User: The target is bacteriohemerythrin from Fundidesulfovibrio: MEKDAPDWTPGLAMGDPDIDEQHRMLFQMIRELDARMAGGEHRQAVLDALQGMLAYAATHFEDEEVLMEDAGWEGLARHEGLHAEFLWRAGGYESRVREDSATASREVLDYLLRWLVEHIHVEDRSFFQRA

The starting design is a 65-residue minibinder: SLFHRHLTRRERRRVERYAAKLAARIPQWREELKTASGARRAFLLGRIFHYGRAHDYHMDLLANS

In silico complex, binder last:
């Protein structure tokens, strides 16, 4: 990210207290990962933060999908696809960092983190604020 | 690091809940995989892979707390 990663604010609340706590935690993890990259921390410390964020994101995605399934929401299949795409792309990035690949650029990470933030802001809102 | 410090009681309960959810769900996806094909099979393989890693991560936190 060209600037500090965005923080969670009350304006992003979806109205489900568990989901809102999870969103706050994800934003904190995104900020920590971004700070480790900007600070030039050792590759393993970056990998640790990335793995933790992905594990938490997967858990969060499961909680959302359960809510969407229970509601019979017609957007569930598309939303599951977005979650799967993120995990595949971020997992691929993690592998490139582990291999010390030149293609594990900061710009690719910034794209992935912005994608996740936008997903929370826009795509999750489609469910939680559906008419 | 951010994710390896000593867990509070509340944090430990949350991590236990996440690990338990994944432990219950992964076998269901493995069972469905036995008859899945095409795009559904590819989706289930990815889910088992990524969520299996998430499960292992949470279990490691519990073991090290």

Where does it sit?

Reply: Its two helices lie across a helical face of the target. There, small target residues G52, A55 and A58 adjoin T59, an acidic patch including E62, D63 and E65, and the hydrophobic pair L87 and W88. All structures and outcomes come from a structure prediction model and its scoring of the interface, with nothing measured in a lab.

User: What does the binder edit H50V do?

Reply: It ranks worse than the start, which remains the parent, the best design so far. H50, on helix 2, rests against target L87 and W88 and hydrogen-bonds to the L87 backbone. Valine's side chain cannot make that bond, a possible cause, though the variant has no reliable pose.

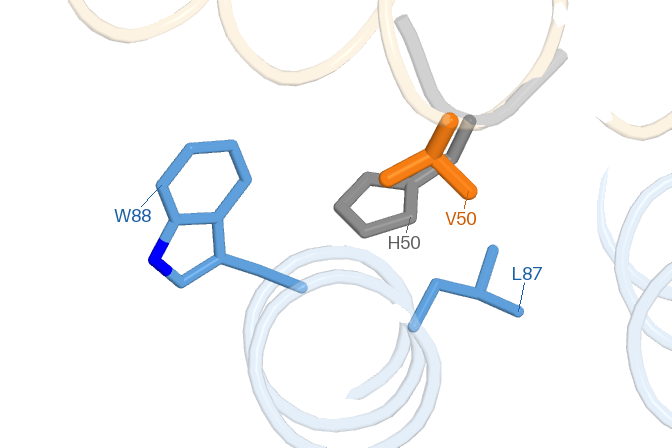
H50V beside target L87 and W88, with the old side chain gray, the new one orange and target residues blue. Dashes in these pictures mark polar contacts in a single prediction; the text counts only contacts that most of the models share.

User: What about H58Y, on the same helix?

Reply: It is predicted to strengthen binding greatly and becomes the parent. Histidine only grazes target A55 and T59, whereas tyrosine packs against A55 and hydrogen-bonds to its backbone and to T59. The longer side chain seems to close a gap.

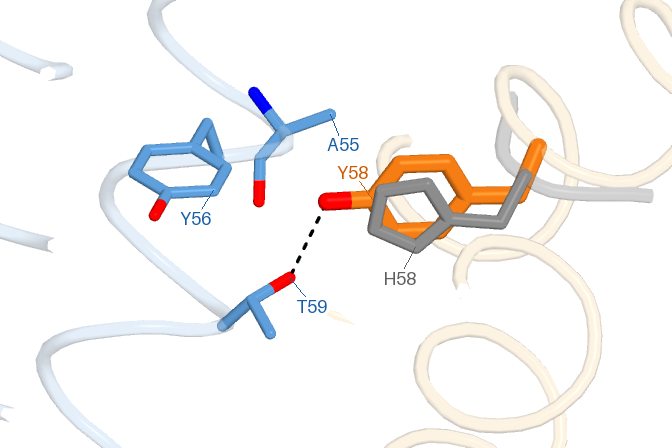
H58Y with target A55, Y56 and T59.

User: And A54N, a turn away?

Reply: It ranks far worse. Alanine nestles against target A55, while the asparagine variant cannot be placed with confidence. There may be too little room for a larger, polar group.

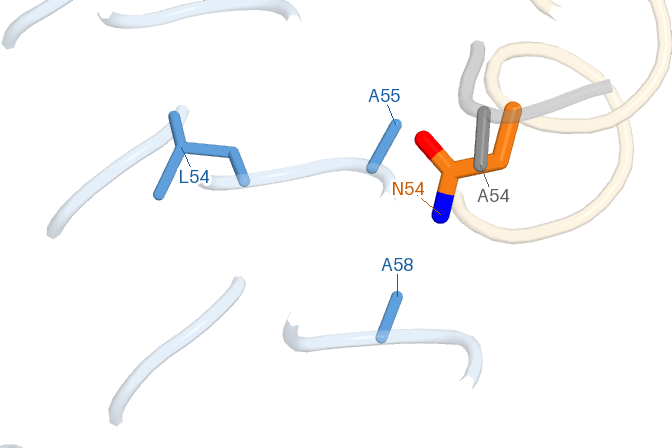
A54N with target L54, A55 and A58.

User: How does K21Y fare, on helix 1?

Reply: It underperforms in silico. Tyrosine keeps contact with target E62 and hydrogen-bonds to it, but gives up lysine's salt bridge to target D63. Binder Y51 also loses its hydrogen bond to target E62, so the ring may disturb its neighbors.

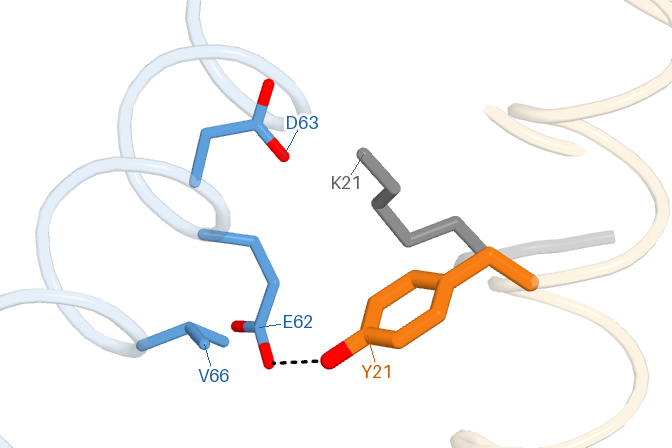
K21Y with target E62, D63 and V66.

User: What about F49Y+Y58V, on helix 2?

Reply: The pair is inferior by the score. Either ring at 49 lies against target W88, but valine loses the hydrogen bonds to target A55 and T59, and the binder adopts a different pose. That loss is a plausible cause, although this step cannot separate the edits.

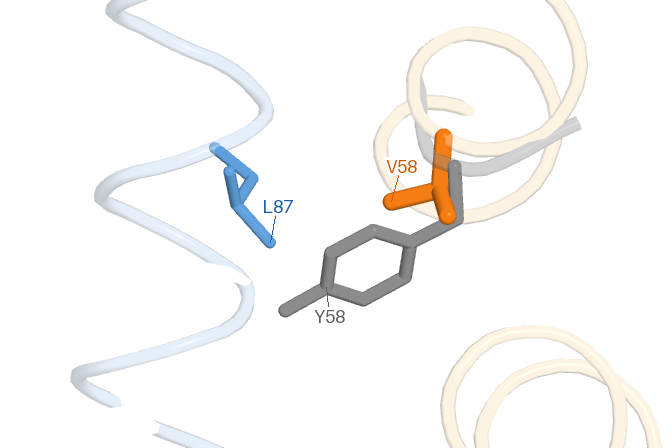
Y58V near target L87, with the old binder laid onto the new pose.

User: And F49H+A54S?

Reply: This step is predicted to weaken binding. Histidine still meets target W88, and serine still meets target A55, so the contacts leave the drop unexplained. Either spot may prefer a less polar side chain.

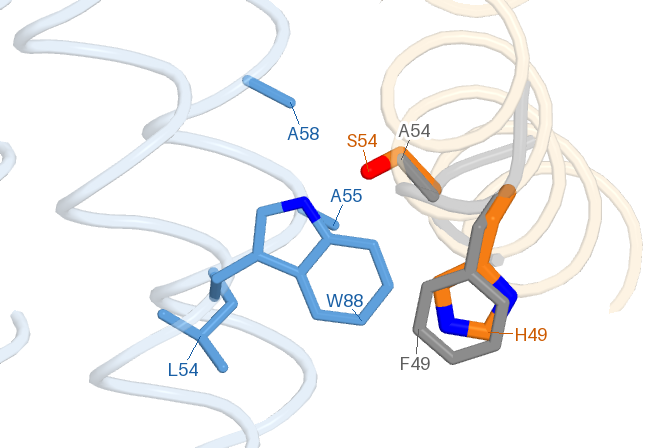
F49H+A54S with target L54, A55, A58 and W88.

User: What happens with F3L+R47S?

Reply: It underperforms badly in silico. In the opening loop, leucine trades phenylalanine's contact with target D48 for target M29, E32 and A49. On helix 2, serine loses arginine's salt bridge to target E65 and hydrogen bond to the target E80 backbone. Losing that charge and reach may be costly, though the loop edit could contribute.

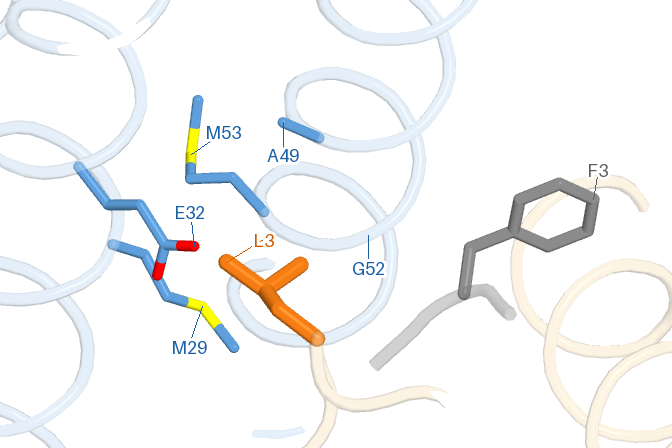
F3L near target M29, E32 and A49, with the old binder laid onto the new pose.

User: And R25G+Y51K?

Reply: It ranks far worse. In the parent, R25 on helix 1 forms salt bridges with target E62 and E69, while Y51 on helix 2 covers target A58 and hydrogen-bonds to target E62. The variant has no dependable pose. Either side chain may be missed, and glycine can also destabilize a helix.

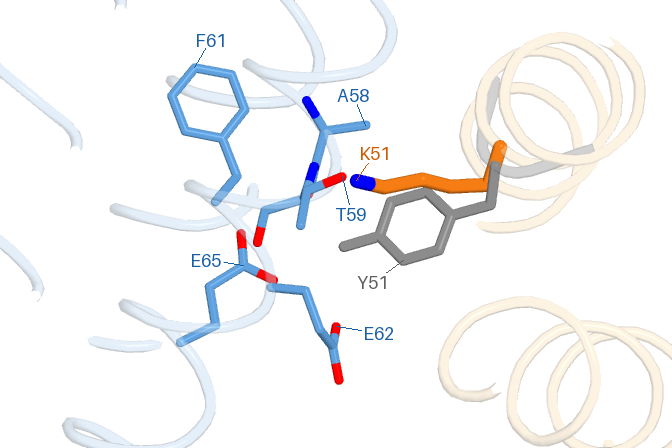
Y51K near target A58, E62 and E65, with the variant laid onto the parent's pose.

User: What does K21Q do?

Reply: It ranks about level with the parent, so lysine stays. Glutamine still lies against target E62 and replaces the salt bridge with hydrogen bonds to target D63 and the target T59 backbone. A positive charge here appears dispensable.

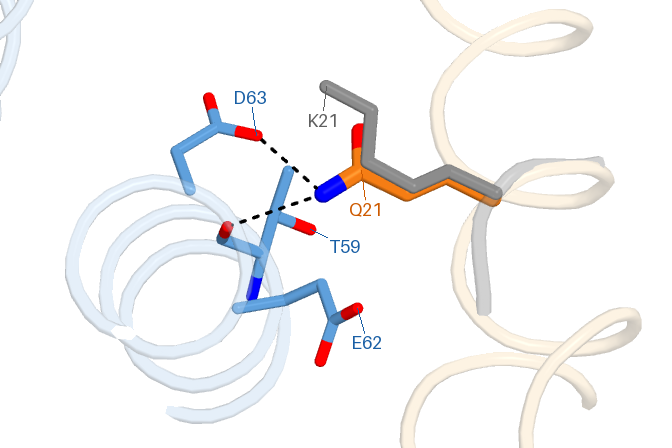
K21Q with target T59, E62 and D63.

User: How about L22Q+F43Y, one on each helix?

Reply: Together they are predicted to impair binding severely. Glutamine hydrogen-bonds to target T59, which leucine only brushes. At 43, tyrosine keeps contact with target E80, leaves target A84 and bonds to target E65. Binder Y58 loses its bond to the target A55 backbone, so the new bonds may come at the expense of the existing fit.

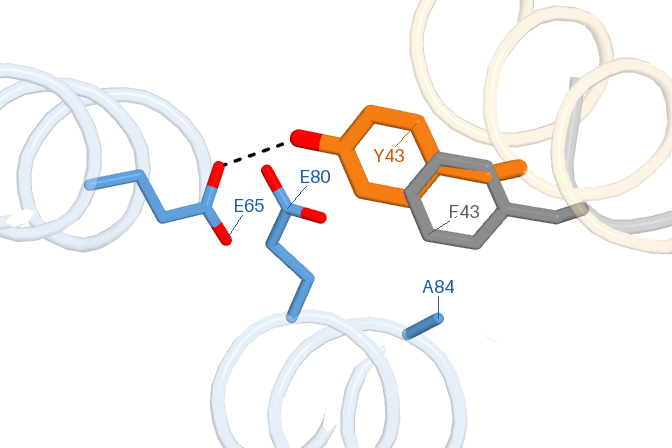
F43Y with target E65, E80 and A84.

User: And G46N, on helix 2?

Reply: It is far inferior by the score. Glycine skims target W88, and asparagine adds only a faint touch on target A84. Binder F49 and H50 both lose their packing against target W88, suggesting that the added side chain gets in their way.

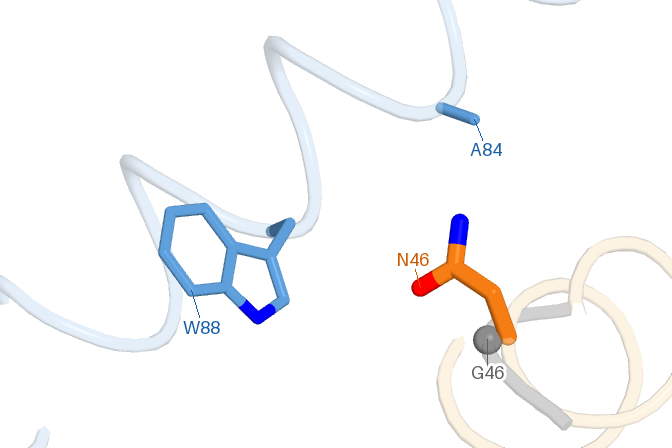
G46N with target A84 and W88.

User: What about S1N?

Reply: Predicted binding is essentially unchanged, and serine stays. The loop's tip swaps a glancing contact with target R36 for one with target E32. Binder R47 loses its bond to the target E80 backbone, which therefore seems to matter little.

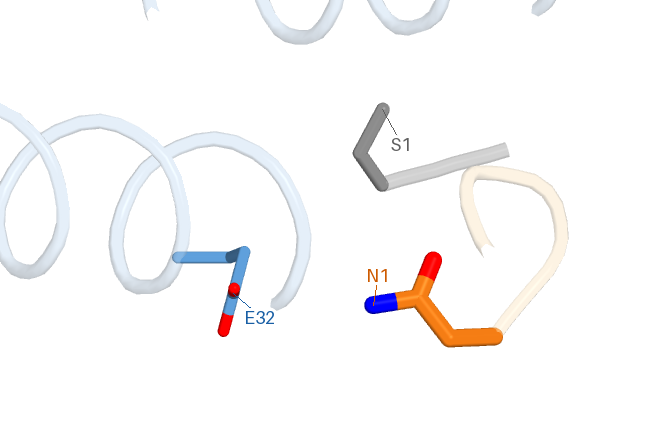
S1N near target E32, with the old binder laid onto the new pose.

User: How does K21R compare?

Reply: It ranks worse. Arginine keeps the salt bridge to target D63, adds one to target E62 and bonds to the target T59 backbone. Yet binder Y51 loses its bond to target E62, as with K21Y but not K21Q. Bulkier residues at 21 may compete with that bond.

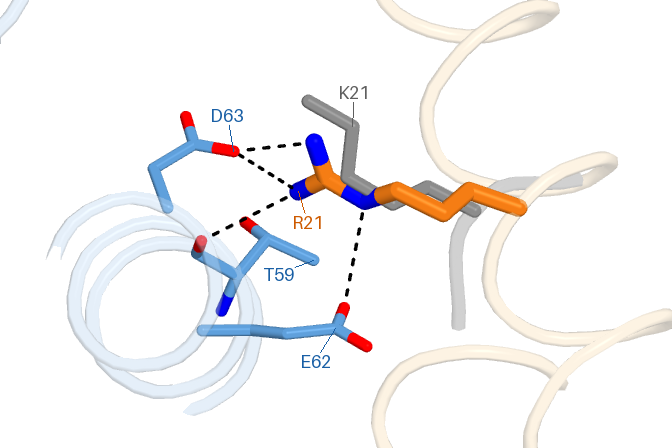
K21R with target T59, E62 and D63.

User: And L22I+Y58F?

Reply: This pair is predicted to weaken binding sharply. Isoleucine settles closer against target T59. Phenylalanine packs against target A55 and T59 but, lacking the hydroxyl, bonds to neither. Those missing bonds are a likely factor, though isoleucine may share responsibility.

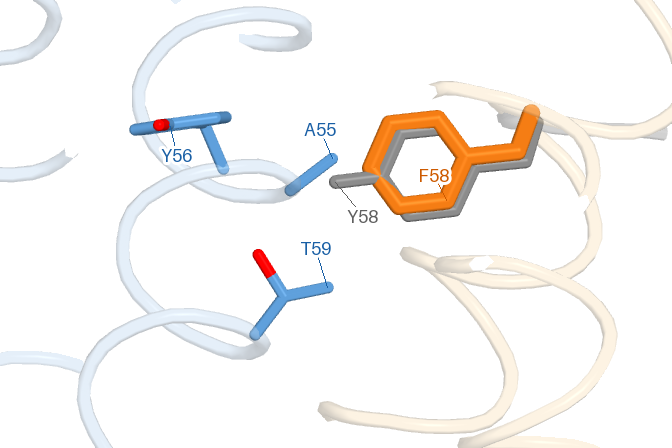
Y58F with target A55, Y56 and T59.

User: What about Y51A+Y57S, on helix 2?

Reply: It ranks far worse. Alanine loses the ring's contacts with target A58 and E62. Serine hydrogen-bonds to target Q51 but no longer covers target G52 and A55, and the pose shifts. One or both rings probably help seat the helix.

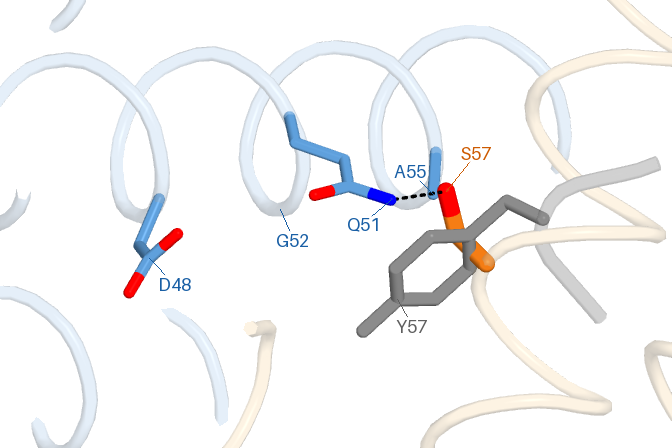
Y57S with target D48, Q51, G52 and A55.

User: What does W29Y+A39D do?

Reply: It outperforms the parent in silico, and both edits carry forward. Tyrosine on helix 1 lightly touches target E62 and E65, where tryptophan has no stable contact in the parent. Position 39 on helix 2 has none before or after. Binder R40 gains a salt bridge to target E80, and binder K21 gains packing against target D63. The benefit may be indirect and cannot be assigned to either edit.

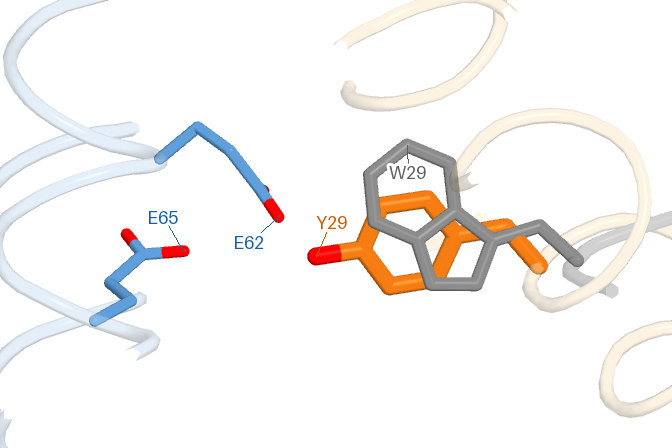
W29Y with target E62 and E65.

User: And Y29W+Y58F?

Reply: It is far inferior to the new parent by the score. Tryptophan leans on target E62, while binder K21 and L22 lose their packing there. Phenylalanine again forfeits the hydrogen bonds to target A55 and T59. This fits a role for the hydroxyl, though the reversal at 29 may also count.

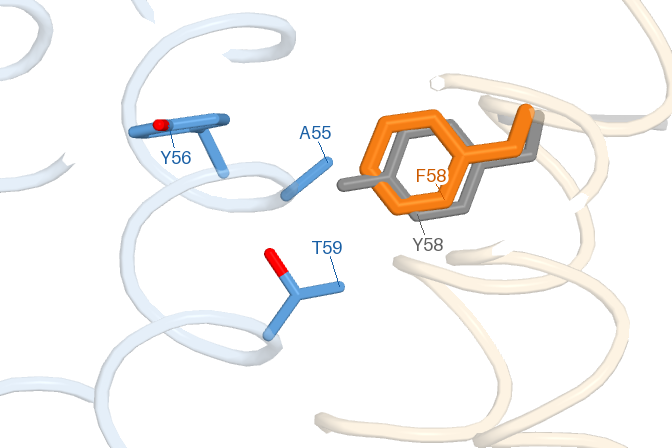
Y58F beside target A55, Y56 and T59.

User: Which design is best overall?

Reply: The one carrying W29Y+A39D+H58Y, which ranks far better than the start and has a confidently predicted interface. Its sequence is: SLFHRHLTRRERRRVERYAAKLAARIPQYREELKTASGDRRAFLLGRIFHYGRAHDYYMDLLANS

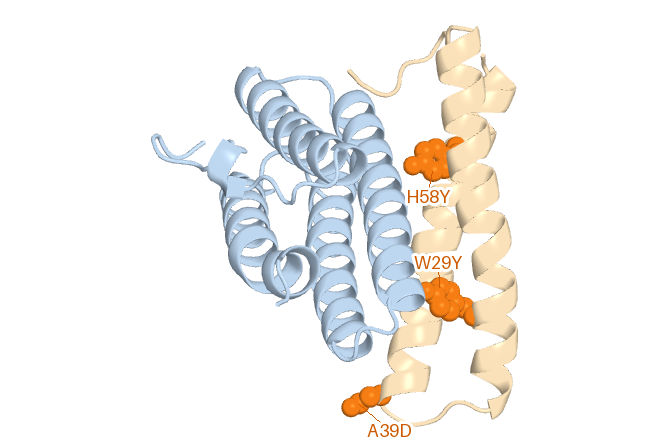
The final complex, with the target pale blue, the binder pale orange and the side chains of W29Y+A39D+H58Y as orange spheres.

User: What does this target want from a binder?

Reply: The predictions most clearly favor tyrosine at binder position 58, reaching target A55 and T59 with hydrogen bonds. Along the same helix, they favor H50 against target L87 and W88, and small residues where the fit looks tight, G46 and A54. Paired edits, which are less conclusive, support keeping the binder rings F43, F49, Y51 and Y57, along with L22 and the combination of Y29 and D39.

Facing the target's acidic residues, the favored design offers salt bridges from K21, R25, R40 and R47, with glutamine serving about as well at 21. The predictions argue against tyrosine or arginine at 21, added bulk at 46 or 54, and replacing the interface tyrosines with small residues. Nor do they reward extra polar contacts that come with the loss of the hydrogen bonds made by binder Y51 or Y58.